Engineer: The site on this tRNA-(MS[2]IO[6]A)-hydroxylase (MiaE)-like protein from Actinomycetes mixes greasy helical surface with arginines and acidic side chains. A binder has to cover the hydrocarbon without stranding those charges away from water.

The target sequence is: MVTLFPRRKKRPSPTRHRSRRPNPDQVVNRVGLSELTPEFPRFLGQAAYLQLSFFENLSRAVTGAPTTASKEALSKVAAIALARHHALVAELEKLGRDPSEAMEPFVAEIDAFQVRTRGSDWSETLLAYYVESGILDDGFVNIAEGFDREQAERIAELLDDDEPSTLISGQLRAAIGENPRLASRLALYGRRLVGDVLLLARSGLDLPEDTAPDDERLEPVLTELIADHTRRMDDLGLTA

The starting minibinder, 73 residues long, is: MKKPKSEESRLRMKYAYKAMAKAMPKKMKEVGGDLSYVFKDPKISYEYFIKIFKKFYKKIGEPEEYEEFIDYF

How do they fit together?

Analyst: All structures and binding effects here come from computational prediction, not laboratory measurement. On the binder's first helix, R12 forms a salt bridge with target D196, Y15 lies against target L198, L199 and L222, and K18 and K22 pair with target E219. On its fourth helix, F69 covers target L188, R191 and R192, while Y72 hydrogen-bonds to target D196 and the R116 backbone.

Engineer: What happens with L11M, R12M and Y15R on the first helix?

Analyst: This candidate gives a large predicted loss, with no reliable placement on the target. The swaps remove the charge that pairs with target D196, put a charge where tyrosine meets leucines, and alter the side chain against target L199 and P213. Any of these could contribute.

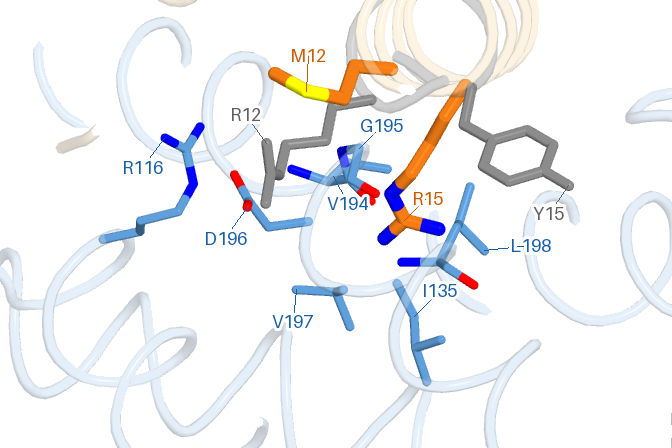
Y15R and R12M are overlaid on the starting pose near target R116, D196 and L198, with old side chains gray, new ones orange and target residues blue. In every panel, a dashed line is a polar contact in that particular model; the text goes by what most predictions agree on, which may be fewer bonds.

Engineer: And R12L with Y15W and F69D?

Analyst: Predicted affinity decreases sharply, and no convincing complex emerges. Leucine cannot form the salt bridge to target D196, tryptophan needs more room than tyrosine, and aspartate is a poor cover for target L188. Their separate effects are unknown.

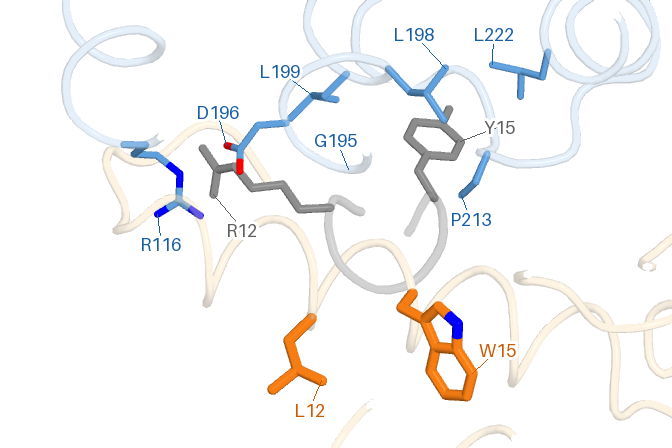
Y15W and R12L are overlaid on the starting pose beside target D196, L199 and L222.

Engineer: How about A16H and A19Y on the first helix, plus E65I on the fourth?

Analyst: That candidate underperforms in silico. Binder H16 still only grazes the target, and I65 keeps the contact with target L188. Binder Y19 retains alanine's partners, target V194 and I226, and also reaches R191, H229 and A240. However, binder A23 and M24 lose their contacts with the target's tail, so the ring may displace its neighbors.

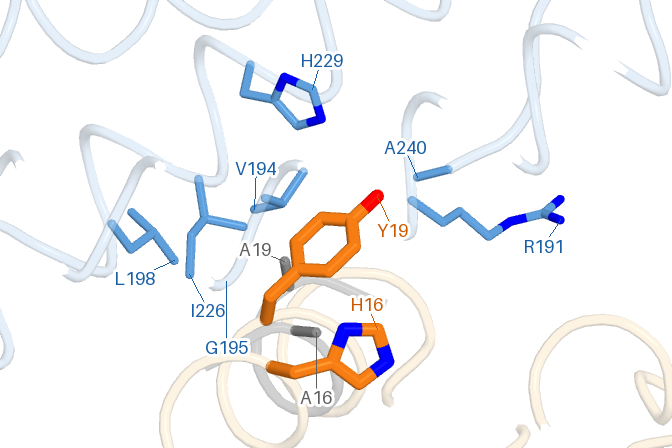
A19Y and A16H appear with target R191, V194, I226 and H229.

Engineer: What do K18F and A19L do together?

Analyst: They are expected to hurt badly, and the binder's position becomes uncertain. The lysine's salt bridge to target E219 is no longer possible, and leucine needs more space than alanine beside target V194 and I226. This candidate cannot separate the two effects.

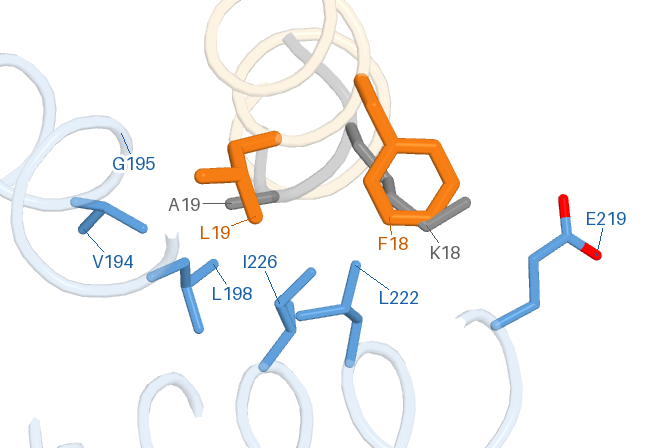
K18F and A19L are shown with target V194, E219, L222 and I226.

Engineer: Suppose the swaps are M1L, R12A and Y57R.

Analyst: The predicted loss is large, with no dependable bound structure. Binder M1 has no lasting target contact, so the likelier causes are removing the partner of target D196, or replacing the third-helix tyrosine on target L188 with a positive charge near target arginines.

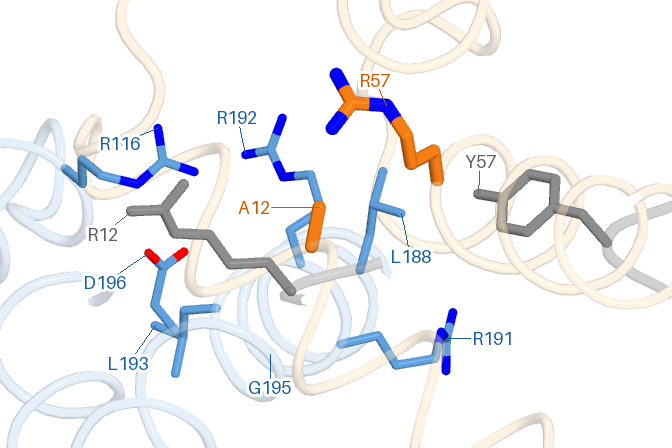
R12A and Y57R are overlaid on the starting pose near target L188, R191 and D196.

Engineer: What about R12E, A23R and Y72E?

Analyst: This combination underperforms severely in silico and has no clear docking position. Both residues that bond to target D196 become acidic and could repel it. Arginine also adds bulk where binder A23 meets target A240.

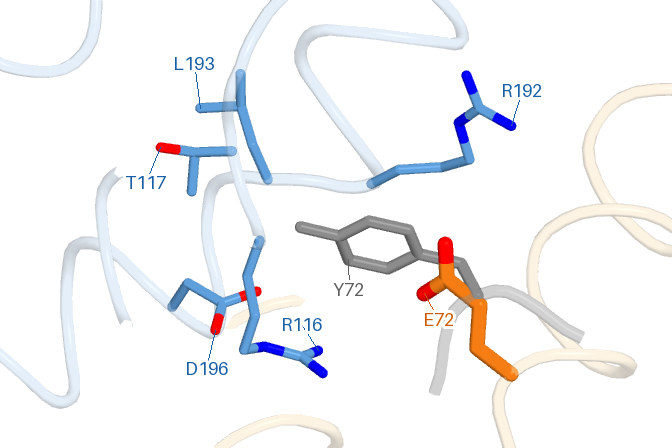
Y72E is overlaid on the starting pose beside target R116, R192 and D196.

Engineer: And K22I with A23M, at the end of the first helix?

Analyst: Predicted affinity decreases. Binder K22 pairs with target E219 and rests on T223 and I226, while binder A23 touches target A240. Neither replacement holds a steady contact. The binder shifts, and its M24 leaves target T239, so added hydrophobicity here apparently finds no useful partner.

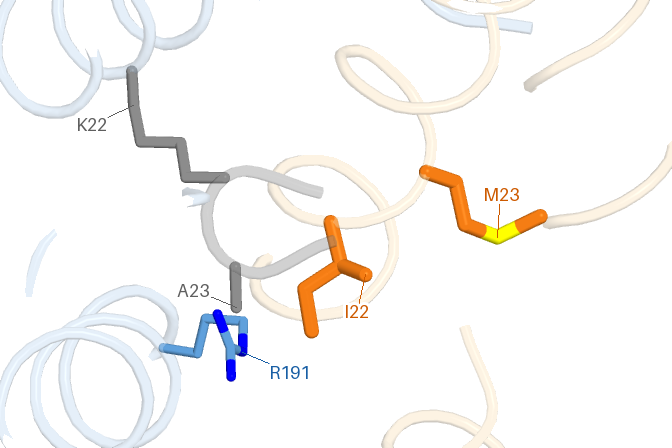
K22I and A23M appear near target R191, with the old binder laid onto the new pose.

Engineer: What does K18F do alone?

Analyst: It brings a predicted gain and enters the parent sequence, the best design so far, on which further swaps are made. Phenylalanine gives up the salt bridge but lies against target P213, E219, L222 and I226, suggesting that covering this patch is worth more than the charge pair. Elsewhere, binder E8 gains a salt bridge to target R116, and binder Y15 loses its hydrogen bond to target R202. A19L now looks responsible for the earlier loss when the two were paired.

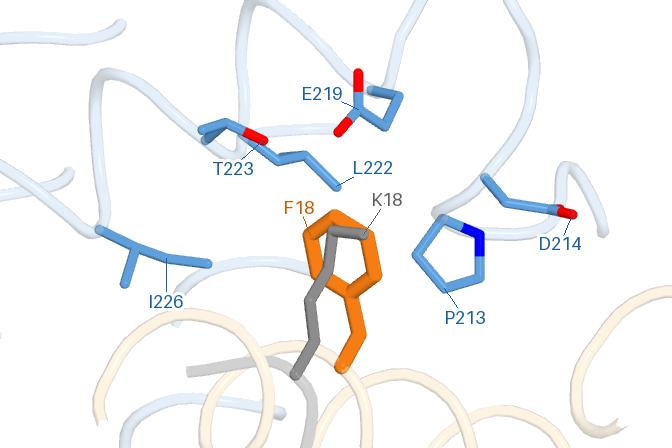
K18F is shown with target P213, E219, L222 and I226.

Engineer: How does M24W fare, in the loop after that helix?

Analyst: It is expected to hurt greatly. Methionine rests on target T239, whereas the tryptophan candidate cannot be placed reliably. The broad, rigid ring may not fit beside the target's tail.

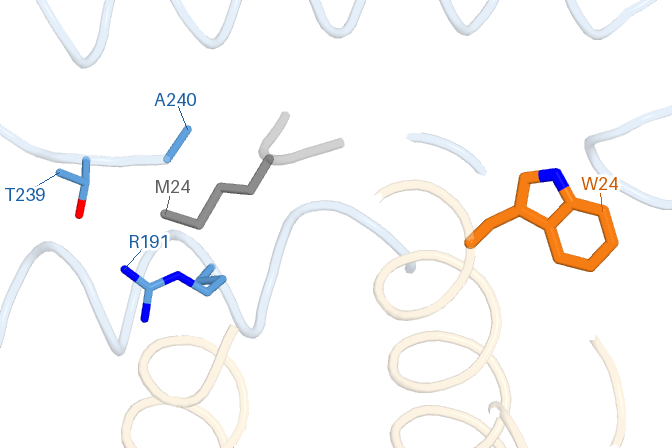
M24W is overlaid on the parent pose near target R191, T239 and A240.

Engineer: What about F18R?

Analyst: Arginine underperforms the parent sequence in silico. It restores the salt bridge to target E219, touches L222 and I226, and hydrogen-bonds to T223, but loses target P213. Phenylalanine thus beats both positive side chains in the predictions, perhaps because their polar bonds barely repay the cost of shedding water.

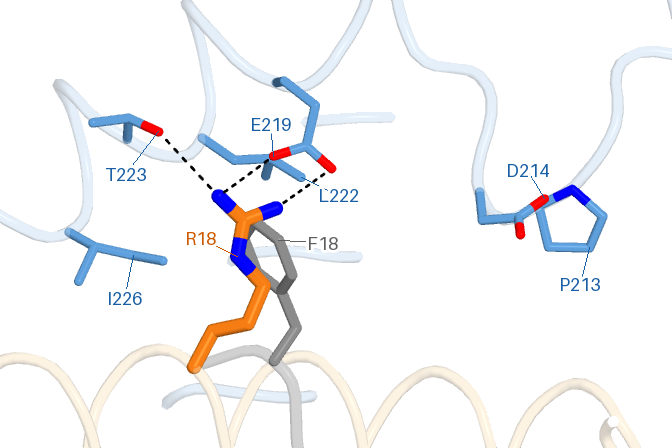
F18R is shown with target P213, E219, T223 and I226.

Engineer: And A19M?

Analyst: Predicted affinity decreases steeply, leaving no trustworthy pose. Alanine sits directly against target V194, probably with little spare room. That fits the losses in the candidates carrying leucine or tyrosine here, although the tyrosine one still docks.

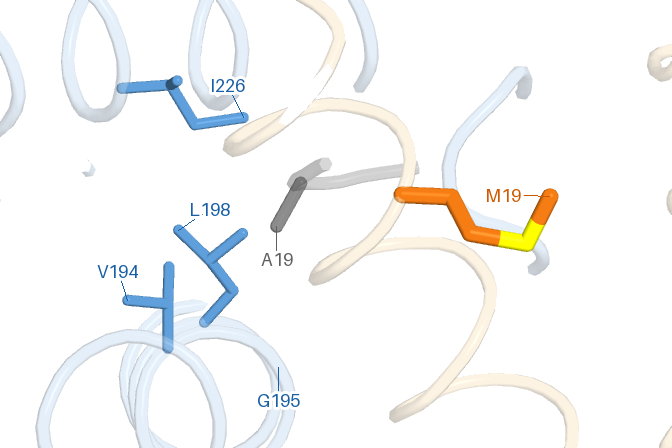
A19M is overlaid on the parent pose beside target V194, L198 and I226.

Engineer: What follows from A16G?

Analyst: A predicted loss. Both residues only brush target G195, though binder Y57 loses contact with target L188. The local contacts explain little, but glycine's flexibility may weaken the helix.

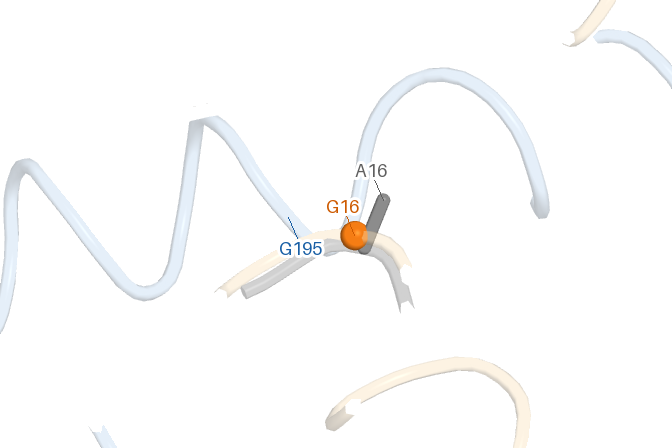
A16G is shown beside target G195.

Engineer: How about R12Y with A23W?

Analyst: The pair is expected to hurt substantially, and its placement is unresolved. Tyrosine cannot keep the salt bridge to target D196, and tryptophan may crowd target I226, T230 and A240, which alanine only skims. Every candidate replacing binder R12 fares poorly, but each carries other swaps too.

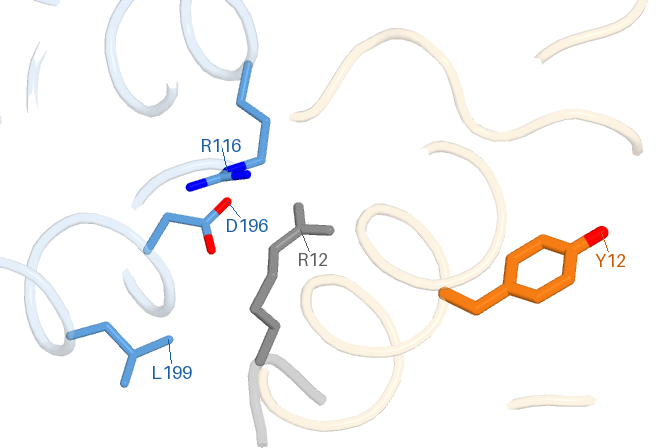
R12Y is overlaid on the parent pose near target R116, D196 and L199.

Engineer: And A16I?

Analyst: It causes a large predicted loss, with no credible pose. Isoleucine branches close to the backbone, which could crowd target G195 or strain the binder helix. Shape may matter more than size, since the earlier candidate with histidine here still docks.

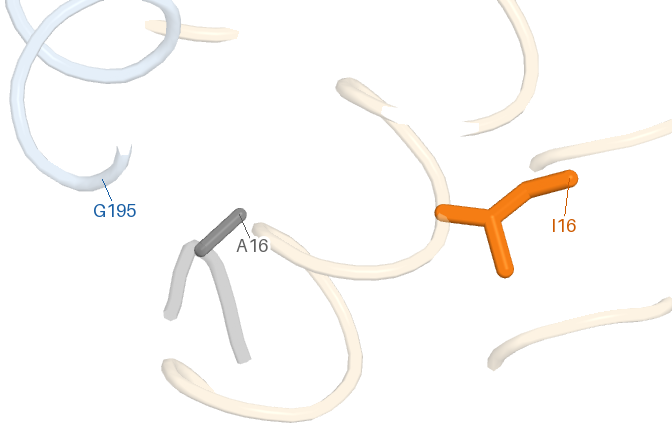
A16I is overlaid on the parent pose beside target G195.

Engineer: What happens with Y15L, M24V and the loop swap F39N?

Analyst: Predicted affinity decreases, and the binder docks differently. Its L15 keeps none of tyrosine's contacts with the target leucines, and its V24 moves from target T239 to T223, I226 and A227. Binder N39 merely grazes target R30, where phenylalanine covers target P213 and D214. Losing the aromatic rings may unseat the original arrangement.

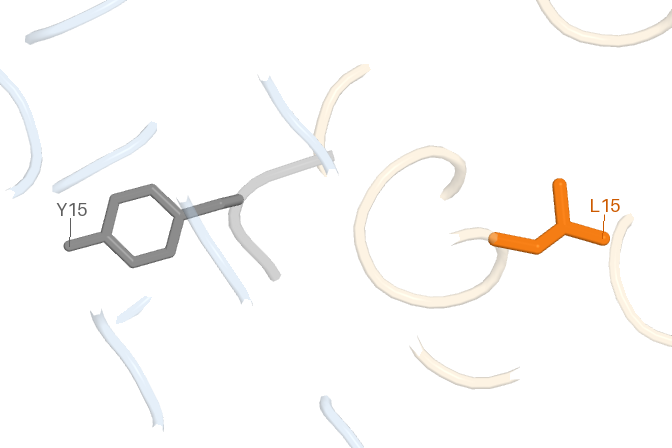
Y15L is shown with the old binder laid onto the new pose and no target residue close enough to draw.

Engineer: What about E7K on the first helix, together with M24H?

Analyst: This candidate outperforms the parent sequence in silico, and both swaps carry forward. Histidine trades methionine's contact with target T239 for a hydrogen bond to the target A240 backbone. Binder Y57 also gains a hydrogen bond to target R191, and binder E68 reaches target L188. Position 7 has no steady contact either way, but its charge reversal could matter, so the credit stays with the pair.

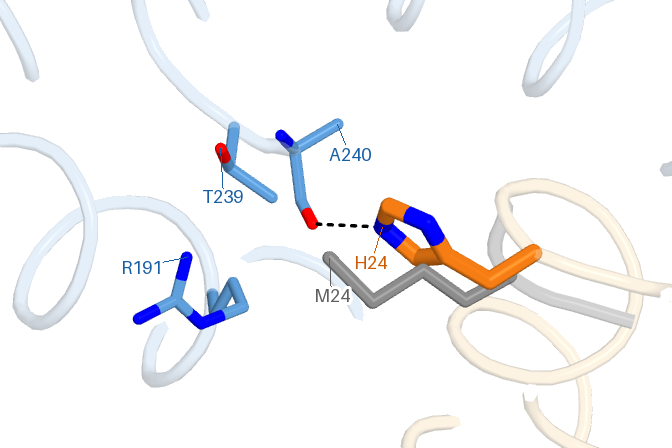
M24H is shown with target R191, T239 and A240.

Engineer: And K2I in the opening loop, R10V on the first helix and F49M on the third?

Analyst: Predicted affinity increases, so all three join the parent sequence. None has a lasting target contact before or after. Binder Y37 gains contact with target E219, while the losses include binder E8's salt bridge to target R116. These contacts do not explain the gain, which may come from an indirect effect on the binder's shape.

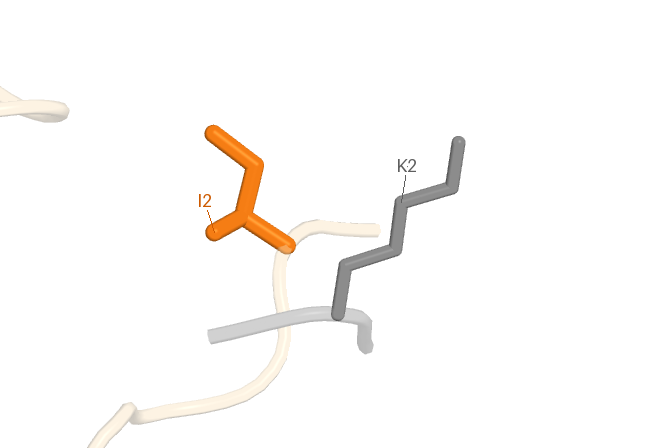
K2I is shown with the old binder laid onto the new pose and no target residue within drawing range.

Engineer: How do Y15L and A23H fare?

Analyst: Together they give a predicted loss. Leucine keeps target L198 and L199 and adds P213, but gives up G195 and L222. Histidine adds a hydrogen bond to alanine's partner, target T230, and touches I226 and A240, while binder A19 leaves target V194. The new contacts may not make up for poorer seating of the helix.

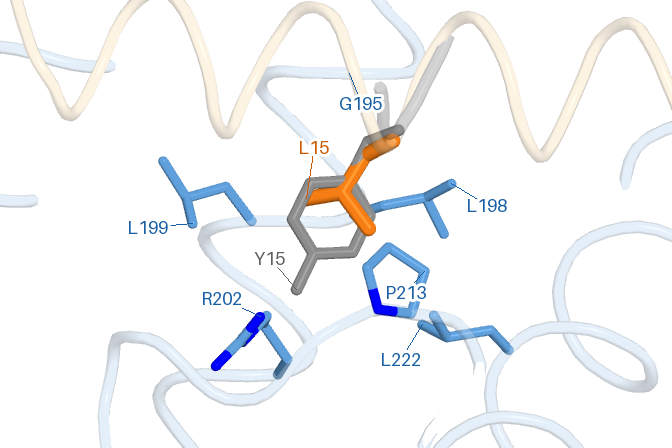
Y15L is shown with target G195, L198, L199, P213 and L222.

Engineer: Which design comes out best overall?

Analyst: The one carrying K2I, E7K, R10V, K18F, M24H and F49M. It shows a large predicted gain over the start and has a confidently modelled interface.

Its sequence is: MIKPKSKESVLRMKYAYFAMAKAHPKKMKEVGGDLSYVFKDPKISYEYMIKIFKKFYKKIGEPEEYEEFIDYF

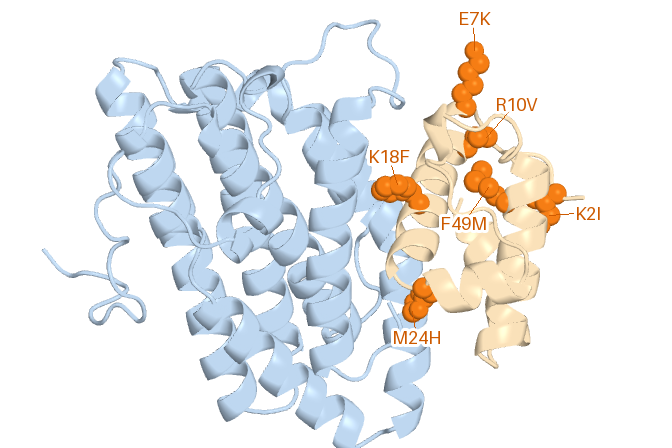
The whole final complex shows the target in pale blue, the binder in pale orange and side chains that differ from the start as orange spheres.

Engineer: So what does this target want from a binder?

Analyst: The predictions favor a helix with aromatic side chains at binder positions 15 and 18, covering target L198, L199, L222 and I226, and alanines at 16 and 19, facing target G195 and V194. Single swaps support the choices at 16, 18 and 19.

Around that core, the favored design pairs binder R12 with target D196 and binder K22 with target E219, keeps position 23 small, and offers the target's tail a hydrogen bond from H24. Binder Y57 and F69 cover target L188 and R191, binder F39 covers target P213 and D214, and binder Y72 bonds to target D196. These preferences rest on contacts and combined swaps, so they are less certain.

The predictions argue against glycine or isoleucine at binder position 16, positive charge at 18, bulk at 19, tryptophan at 24, and combinations that remove R12 or Y15.